The target is phospholipase D from an unclassified member of the Microgenomates group.

Target sequence: MIENVNALVTPLPGRAFIGVITNCVREARASIDIIQFEWKWYHHEHNSPIQQLSYEVLQAGRRGVKIQVLLNKENPRHPLTPINKNTIRNLENVGISAKFGPSSPITHAKLWIIDSEITILGSHNLSKRAVSVNDEASVKIISKEVAGEFGRYFETLWNRQ

Starting minibinder sequence: MSYEALKRMTLDEMSDRAQELASQPLTPASAQELRDLIQLFDAKLEEWFRSGAARASGLSDIESRNIKADSRELMRDFGKVLNQ

Structure prediction before any mutation:
């Protein structure tokens, strides 16, 4: 466990989040690990900010960036289940490794680790309201030490079956 | 599939079936089934939230409103083929 490390930090309050994370994905070169509680896929709103982010994730995969996505799984009666399943299907259609986390405990994190160097985490779900209406907060952290620690955590969750 | 059989489906099963129907050329029967699924999904979604299940599952009020809207939009997106 690391503690008291130096990092470059960019606060991402409210609407500042979506543009910054999208640019980070566009610039990714090696890897993106993603944990999200909710990721809504907007099939018919190609210009919505979330769908633009989703397309940048697809394009990063096409460039050869190694992408792993973990989405929260709920029971079949829960309305989040079909939302995240639809996104997993769209990501898998282009060869991106995407899957549900375990049904218990819930996967409530909103965590992106990019190029083992950039960590983005906070409260933002990937829905239109979360990135444009709700009062949300996230942070971008540039630190190989922070990204390494969260990357080990991600691998623990990724390999749990 | 009969209306009563659709009514017994979970939200997940309804979404899967709606996506399946929306991905194929529609017939009058499959178009009607898709319309039924959209209506039944909305009713079951309303009941899920009304029952207190959202609070029991740990959703905040804002998360609940967002997920409810997002779920409704998902099914409406599948239903857009009915207008083509």
């Amino acid at each position: 466990m690391i503690e008291n490390v130096n990092a470059l930090v960019t606060p991402l309050p409210g609407r500042a989040f979506i543009g910054v994370i999208t640019n980070c994905v566009r610039e990714a070169r090696a890897s993106i690990d993603i944990i999200q509680f909710e990721w809504k896929w907007y099939h018919h709103e190609h210009n919505s900010p979330i769908q633009q982010l989703s397309y940048e994730v697809l394009q990063a995969g096409r460039r050869g960036v190694k992408i792993q996505v973990l989405l929260n799984k709920e029971n079949p009666r829960h309305p989040l289940t079909p939302i995240n399943k639809n996104t997993i299907r769209n990501l898998e259609n282009v060869g991106i490794s995407a899957k549900f986390g375990p049904s218990s405990p819930i996967t409530h994190a909103k965590l992106w680790i990019i190029d083992s160097e950039i960590t983005i985490l906070g409260s933002h779900n990937l829905s239109k309201r979360a990135v444009s209406v709700n009062d949300e907060a996230s942070v971008k952290i540039i630190s190989k030490e922070v990204a390494g620690e969260f990357g080990r955590y991600f691998e623990t969750l990724w390999n749990r079956q | 599939m009969s209306y009563e059989a659709l009514k017994r489906m979970t939200l997940d099963e309804m979404s899967d079936r709606a996506q399946e129907l929306a991905s194929q050329p529609l017939t009058p029967a499959s178009a009607q089934e898709l319309r039924d699924l959209i209506q039944l999904f909305d009713a079951k979604l309303e009941e899920w939230f009304r029952s207190g299940a959202a609070r029991a599952s740990g959703l905040s009020d804002i998360e609940s409103r967002n997920i409810k809207a997002d779920s409704r939009e998902l099914m409406r997106d599948f239903g857009k083929v009915l207008n083509q």

All structures and effects on binding described here were predicted computationally, not measured.

## Design 1: D70L/S71A

In the binder's helix 5, Asp70 lay against target Lys40, near the like-charged Glu38, and Ser71 hydrogen-bonded to the backbone of target Pro79. Replacing both sharply lowered predicted affinity. The binder took a different pose, with Leu70 beside target Asn86, Arg89 and Asn90 and Ala71 only grazing Asn86. Losing the polar pair may have unseated the helix, and the starting design remained the running best.

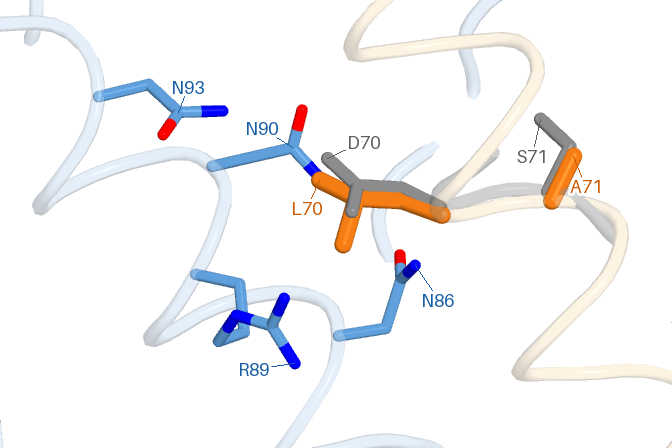
D70L/S71A near target Asn86, Arg89 and Asn90, with the old binder laid onto the new pose (old side chains gray, new ones orange, target residues blue). In every panel, a dashed line is a polar contact in that particular model; the discussion ignores those that don't recur across predictions.

## Design 2: D77E

Binder Asp77, further along helix 5, formed a salt bridge with target Lys40 and touched His44. Predicted binding after D77E remained comparable, and the mutation was not kept. The longer side chain gave up both contacts and approached target Glu45, a like charge. New packing of binder Glu73 on target Tyr42 may have compensated.

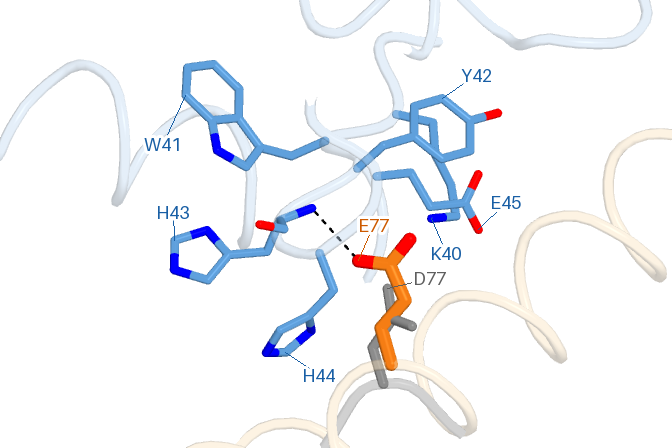
D77E beside target Lys40, His44 and Glu45.

## Design 3: I62A/D77E

D77E was now paired with shortening binder Ile62, a helix 5 residue that just brushed target Asn134. The expected effect on affinity was beneficial, and this became the running best. Ala62 had no lasting contact, while Glu77 hydrogen-bonded to the backbone of target His43. Since D77E alone was neutral, trimming Ile62 apparently helped in this combination, perhaps by letting the helix settle: binder Ile67 gained packing on target Leu80.

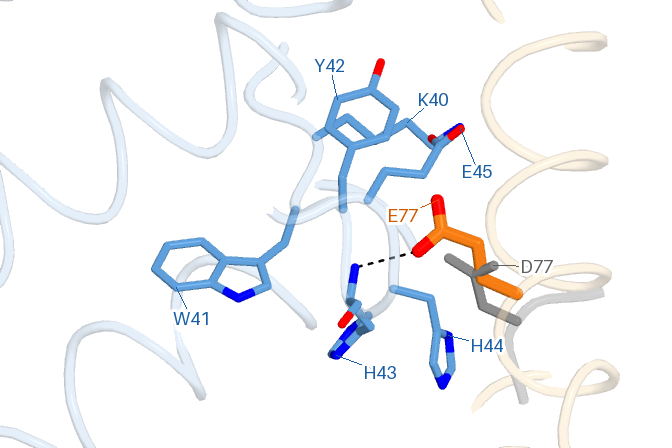
D77E beside target Lys40, His43 and Glu45.

## Design 4: S71N/E77D

Binder Ser71 packed on target Pro79 and Ile83 and bonded to the Pro79 backbone, while Glu77 bonded to the backbone of target His43. The two mutations lowered predicted affinity and were dropped. Asn71 preserved the serine's contacts, but Asp77 shifted to target His44. Either the acid's shorter reach or the extra bulk at 71 could have been responsible.

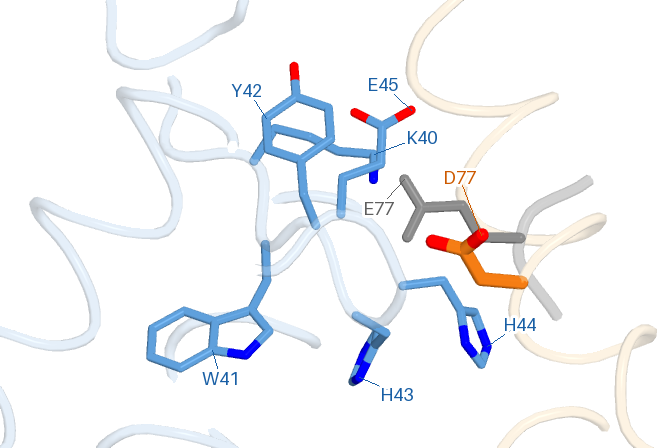
E77D beside target His43 and His44.

## Design 5: S71A

This mutation removed the hydroxyl through which binder Ser71 bonded to the backbone of target Pro79. Modelled binding stayed about level, and serine was retained. Ala71 still packed on target Pro79 and Ile83, so the hydrogen bond seemed dispensable. That cast suspicion on D70L in design 1, although the background differed.

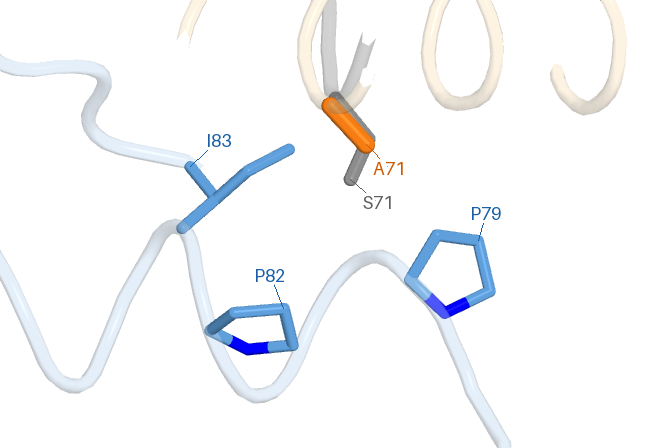
S71A against target Pro79, Pro82 and Ile83.

## Design 6: L45M

Leu45, in the binder's helix 3, rested on target Pro79. The predicted effect of methionine here was strongly detrimental, and it was discarded. Met45 still touched the proline, but binder Ser71 lost its packing on target Pro79 and Ile83. The longer, more flexible side chain may have disturbed the fit around the ring.

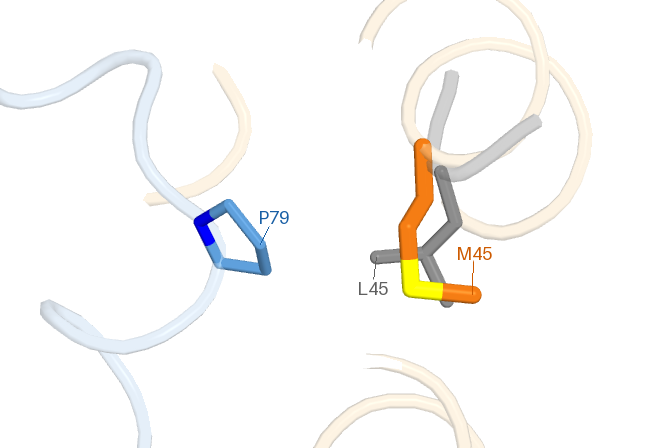
L45M against target Pro79.

## Design 7: Q19R

Binder Gln19, in helix 2, hydrogen-bonded to target Asn86 and Arg89. Arginine left computed affinity essentially unchanged and was not adopted. Arg19 bonded to target Asn86 and Asn90 but placed its positive charge against Arg89, so attraction and repulsion may have cancelled.

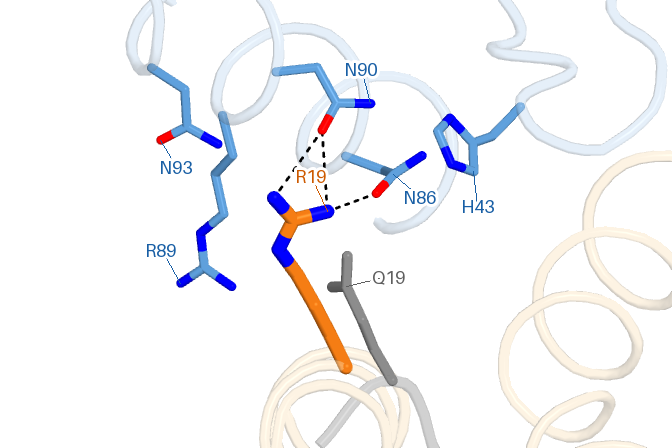
Q19R among target Asn86, Arg89 and Asn90.

## Design 8: A62E/N66D

In helix 5, binder Ala62 had no consistent partner and Asn66 lay against target Arg129. With acids at both positions, predicted binding improved, giving a new running best. Asp66 formed a salt bridge with target Arg129, and both new residues hydrogen-bonded to target Asn134. Charge pairing with the arginine was a plausible cause, though neither mutation was tested alone.

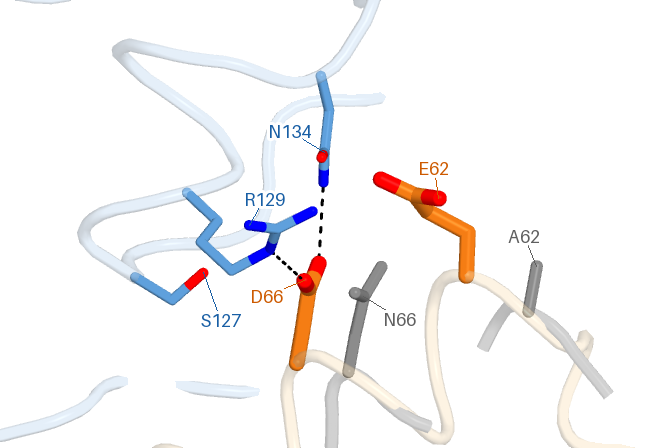
A62E/N66D near target Ser127, Arg129 and Asn134.

## Design 9: T10K

Binder Thr10, in the loop before helix 2, touched target Pro76. The computed effect of lysine on affinity was severely detrimental, so threonine stayed. Lys10 reached target Arg77, bringing two positive charges together, and binder Trp48 lost its hydrogen bond to that arginine's backbone. Repulsion probably unsettled this part of the interface.

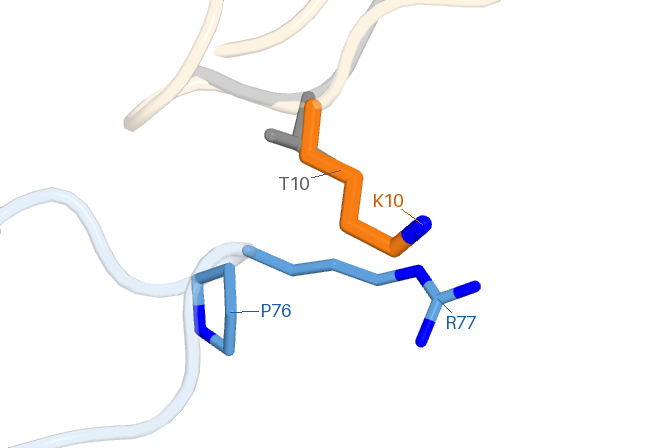
T10K beside target Pro76 and Arg77.

## Design 10: L11A

Leu11, at the start of the binder's helix 2, packed on target Pro79. Cutting it to alanine greatly reduced predicted affinity, and the running best stood. Ala11 made only glancing contact with target Pro76, Arg77 and Pro82, and binder Phe49 also came off Pro79. The leucine's bulk likely helped hold a hydrophobic cluster around that proline.

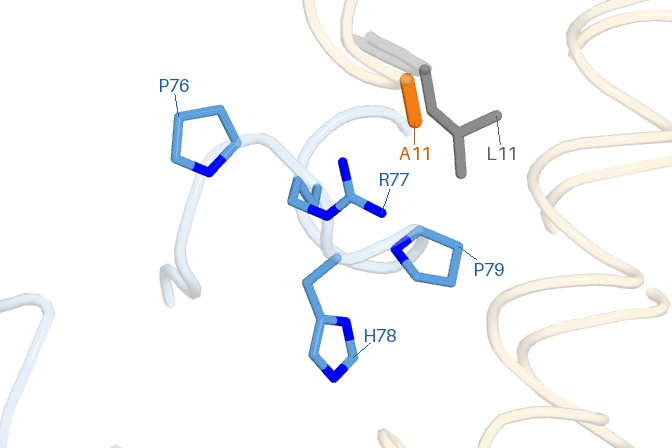
L11A near target Pro76, Arg77 and Pro79.

## Design 11: I67D/E77N

Binder Ile67 covered target Pro79 and Leu80, while Glu77 now paired with target Lys40 and lay along Tyr42, His43 and His44. Modelled binding after these mutations deteriorated badly, and neither was kept. Asp67 formed a salt bridge with target Lys40 but sat near the acidic Glu38, and Asn77 hardly reached the histidines. Either putting charge in a nonpolar patch or losing the glutamate could account for the drop.

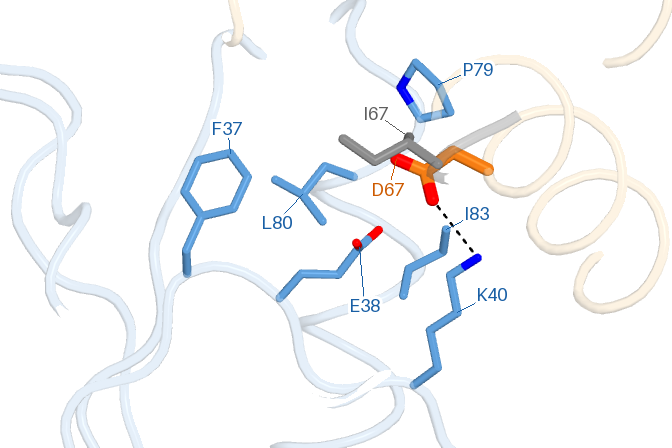
I67D among target Glu38, Lys40, Pro79 and Leu80.

## Design 12: D12S/L74V

Binder Asp12, in helix 2, touched target Pro76 and Thr81 and formed a salt bridge with Lys85; Leu74, in helix 5, packed on target Pro82 and Asn86. The expected effect on affinity was detrimental, and the pair was set aside. Ser12 kept a backbone hydrogen bond with target Pro76 but offered Lys85 only a neutral partner, and Val74 shifted to target Lys40 and Ile83. Both the lost charge and the altered packing may have mattered.

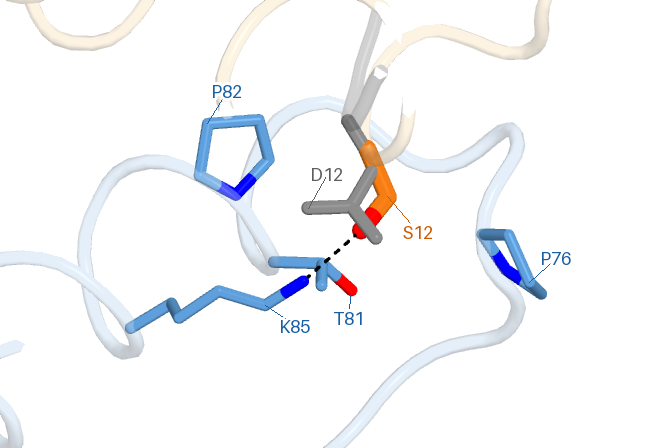
D12S beside target Pro76, Thr81 and Lys85.

## Design 13: K80R

Lys80, near the binder's C-terminus, lay against target His44. Arginine raised predicted affinity and was carried into the running best. Arg80 touched the same histidine, so the contacts did not explain the gain, though a flat guanidinium group can stack well on a histidine ring.

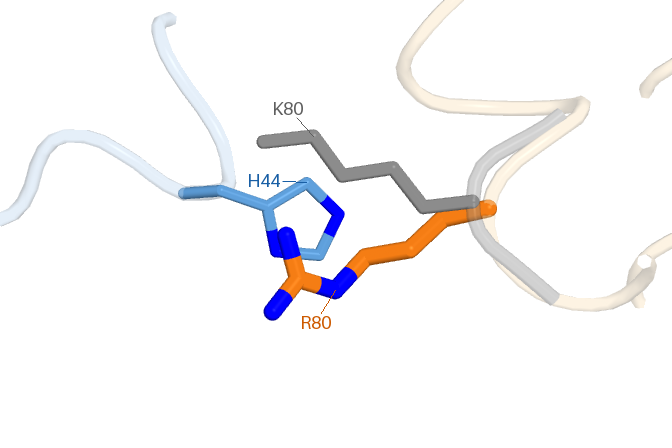
K80R against target His44.

## Design 14: Q19N/I67V

Two binder residues were shortened: Gln19, which hydrogen-bonded to target Arg89, and Ile67, which packed on target Pro79 and Leu80. Predicted binding remained much the same, and the running best was unchanged. Asn19 touched Arg89 without the bond, while Val67 kept the isoleucine's partners. A smaller nonpolar residue seemed adequate at 67, though a new bond from binder Asp66 to target Ser127 may have masked a cost.

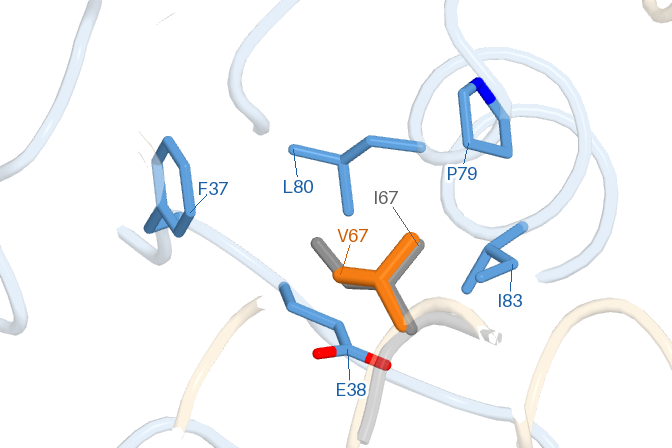
I67V against target Pro79, Leu80 and Ile83.

## Design 15: D66H/E77L

Binder Asp66 and Glu77 formed salt bridges with target Arg129 and Lys40, respectively, at well-separated points along helix 5. The predicted effect of replacing both was heavily detrimental, and the acids stayed. Neither His66 nor Leu77 held a stable contact, and binder Trp48, Phe49 and Leu59 lost interactions too. The acids probably anchored the helix, although their separate contributions were unresolved.

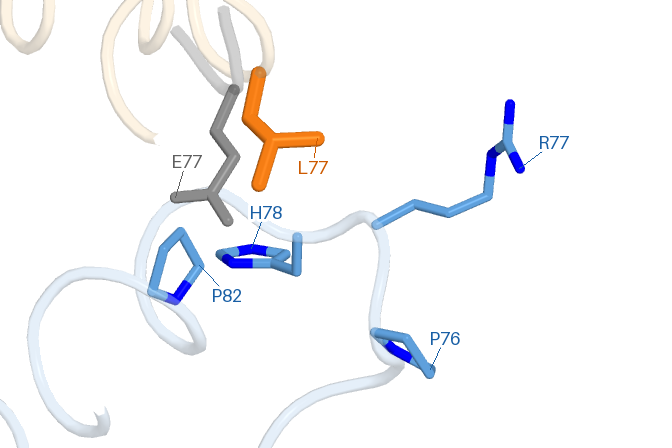
E77L with target Pro76, Arg77, His78 and Pro82, the old binder laid onto the new pose.

## Design 16: L74Q

Binder Leu74 rested on target Pro82 and Asn86. Glutamine lowered computed affinity and was not retained. Gln74 hydrogen-bonded to target Asn86 and the Pro82 backbone, but these bonds apparently did not repay the loss of nonpolar packing on the proline.

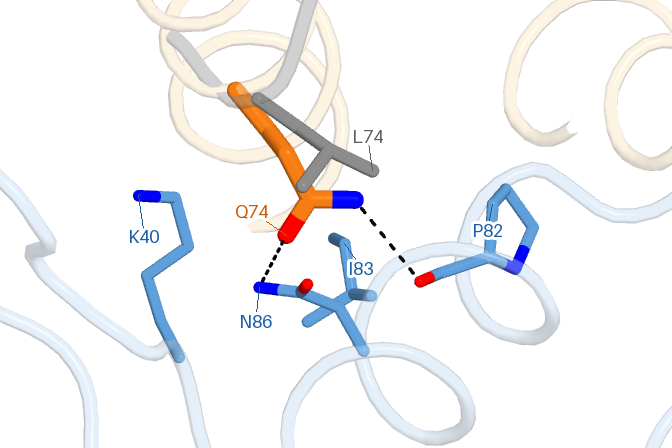
L74Q beside target Pro82 and Asn86.

## Design 17: F49L/E73A

Binder Phe49, in helix 3, packed on target Pro79, and Glu73, in helix 5, lay against target Lys40 near the like-charged Glu45. Predicted binding after these mutations deteriorated steeply, and both were dropped. Leu49 no longer stayed on the target, Ala73 scarcely met Lys40, and binder Trp48 lost its bond to the backbone of target Arg77. Losing the aromatic ring, the acid or both could have caused this.

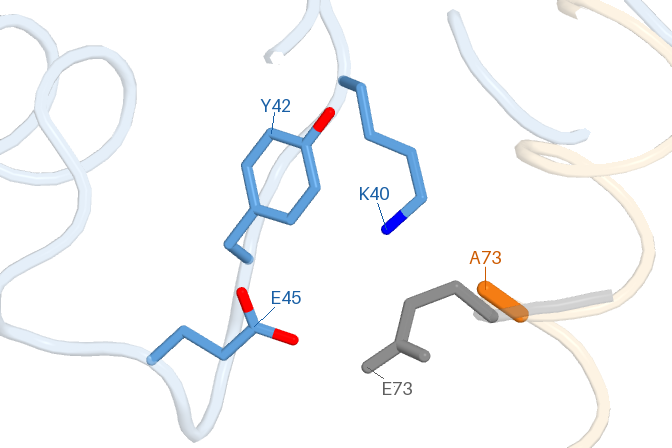
E73A near target Lys40, Tyr42 and Glu45.

## The best design and what the target favored

Design 13 was the best overall. It differed from the start by I62E/N66D/D77E/K80R and was predicted to bind far better, with a confidently modelled interface.

Final sequence: MSYEALKRMTLDEMSDRAQELASQPLTPASAQELRDLIQLFDAKLEEWFRSGAARASGLSDEESRDIKADSRELMREFGRVLNQ

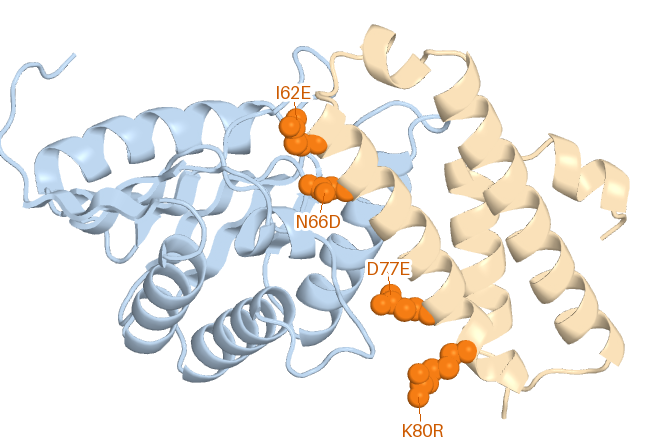
The whole final complex, with the target pale blue, the binder pale orange and the side chains that differ from the start as orange spheres.

The predictions favored a hydrophobic cluster around target Pro79, built from binder Leu11, Leu45, Trp48, Phe49 and Ile67, with Leu74 on target Pro82. Shape appeared to matter: alanine at 11 and methionine at 45 were each very costly, whereas valine at 67 and alanine at 71 were tolerated.

Around that core, they favored binder acids facing the target's basic residues: Asp12 and Asp16 toward Lys85, Asp16 also toward Arg89, Asp66 toward Arg129, and Glu77 toward Lys40. Support for these came from contacts and paired mutations, so no single salt bridge was shown to be decisive. Binder Glu62 had no clear contact in the final model, and arginine was preferred to lysine at binder position 80, against target His44.

The predictions argued against positive charge at binder position 10, next to target Arg77, against trading the packing of Leu74 for hydrogen bonds, and against stripping acids from helix 5.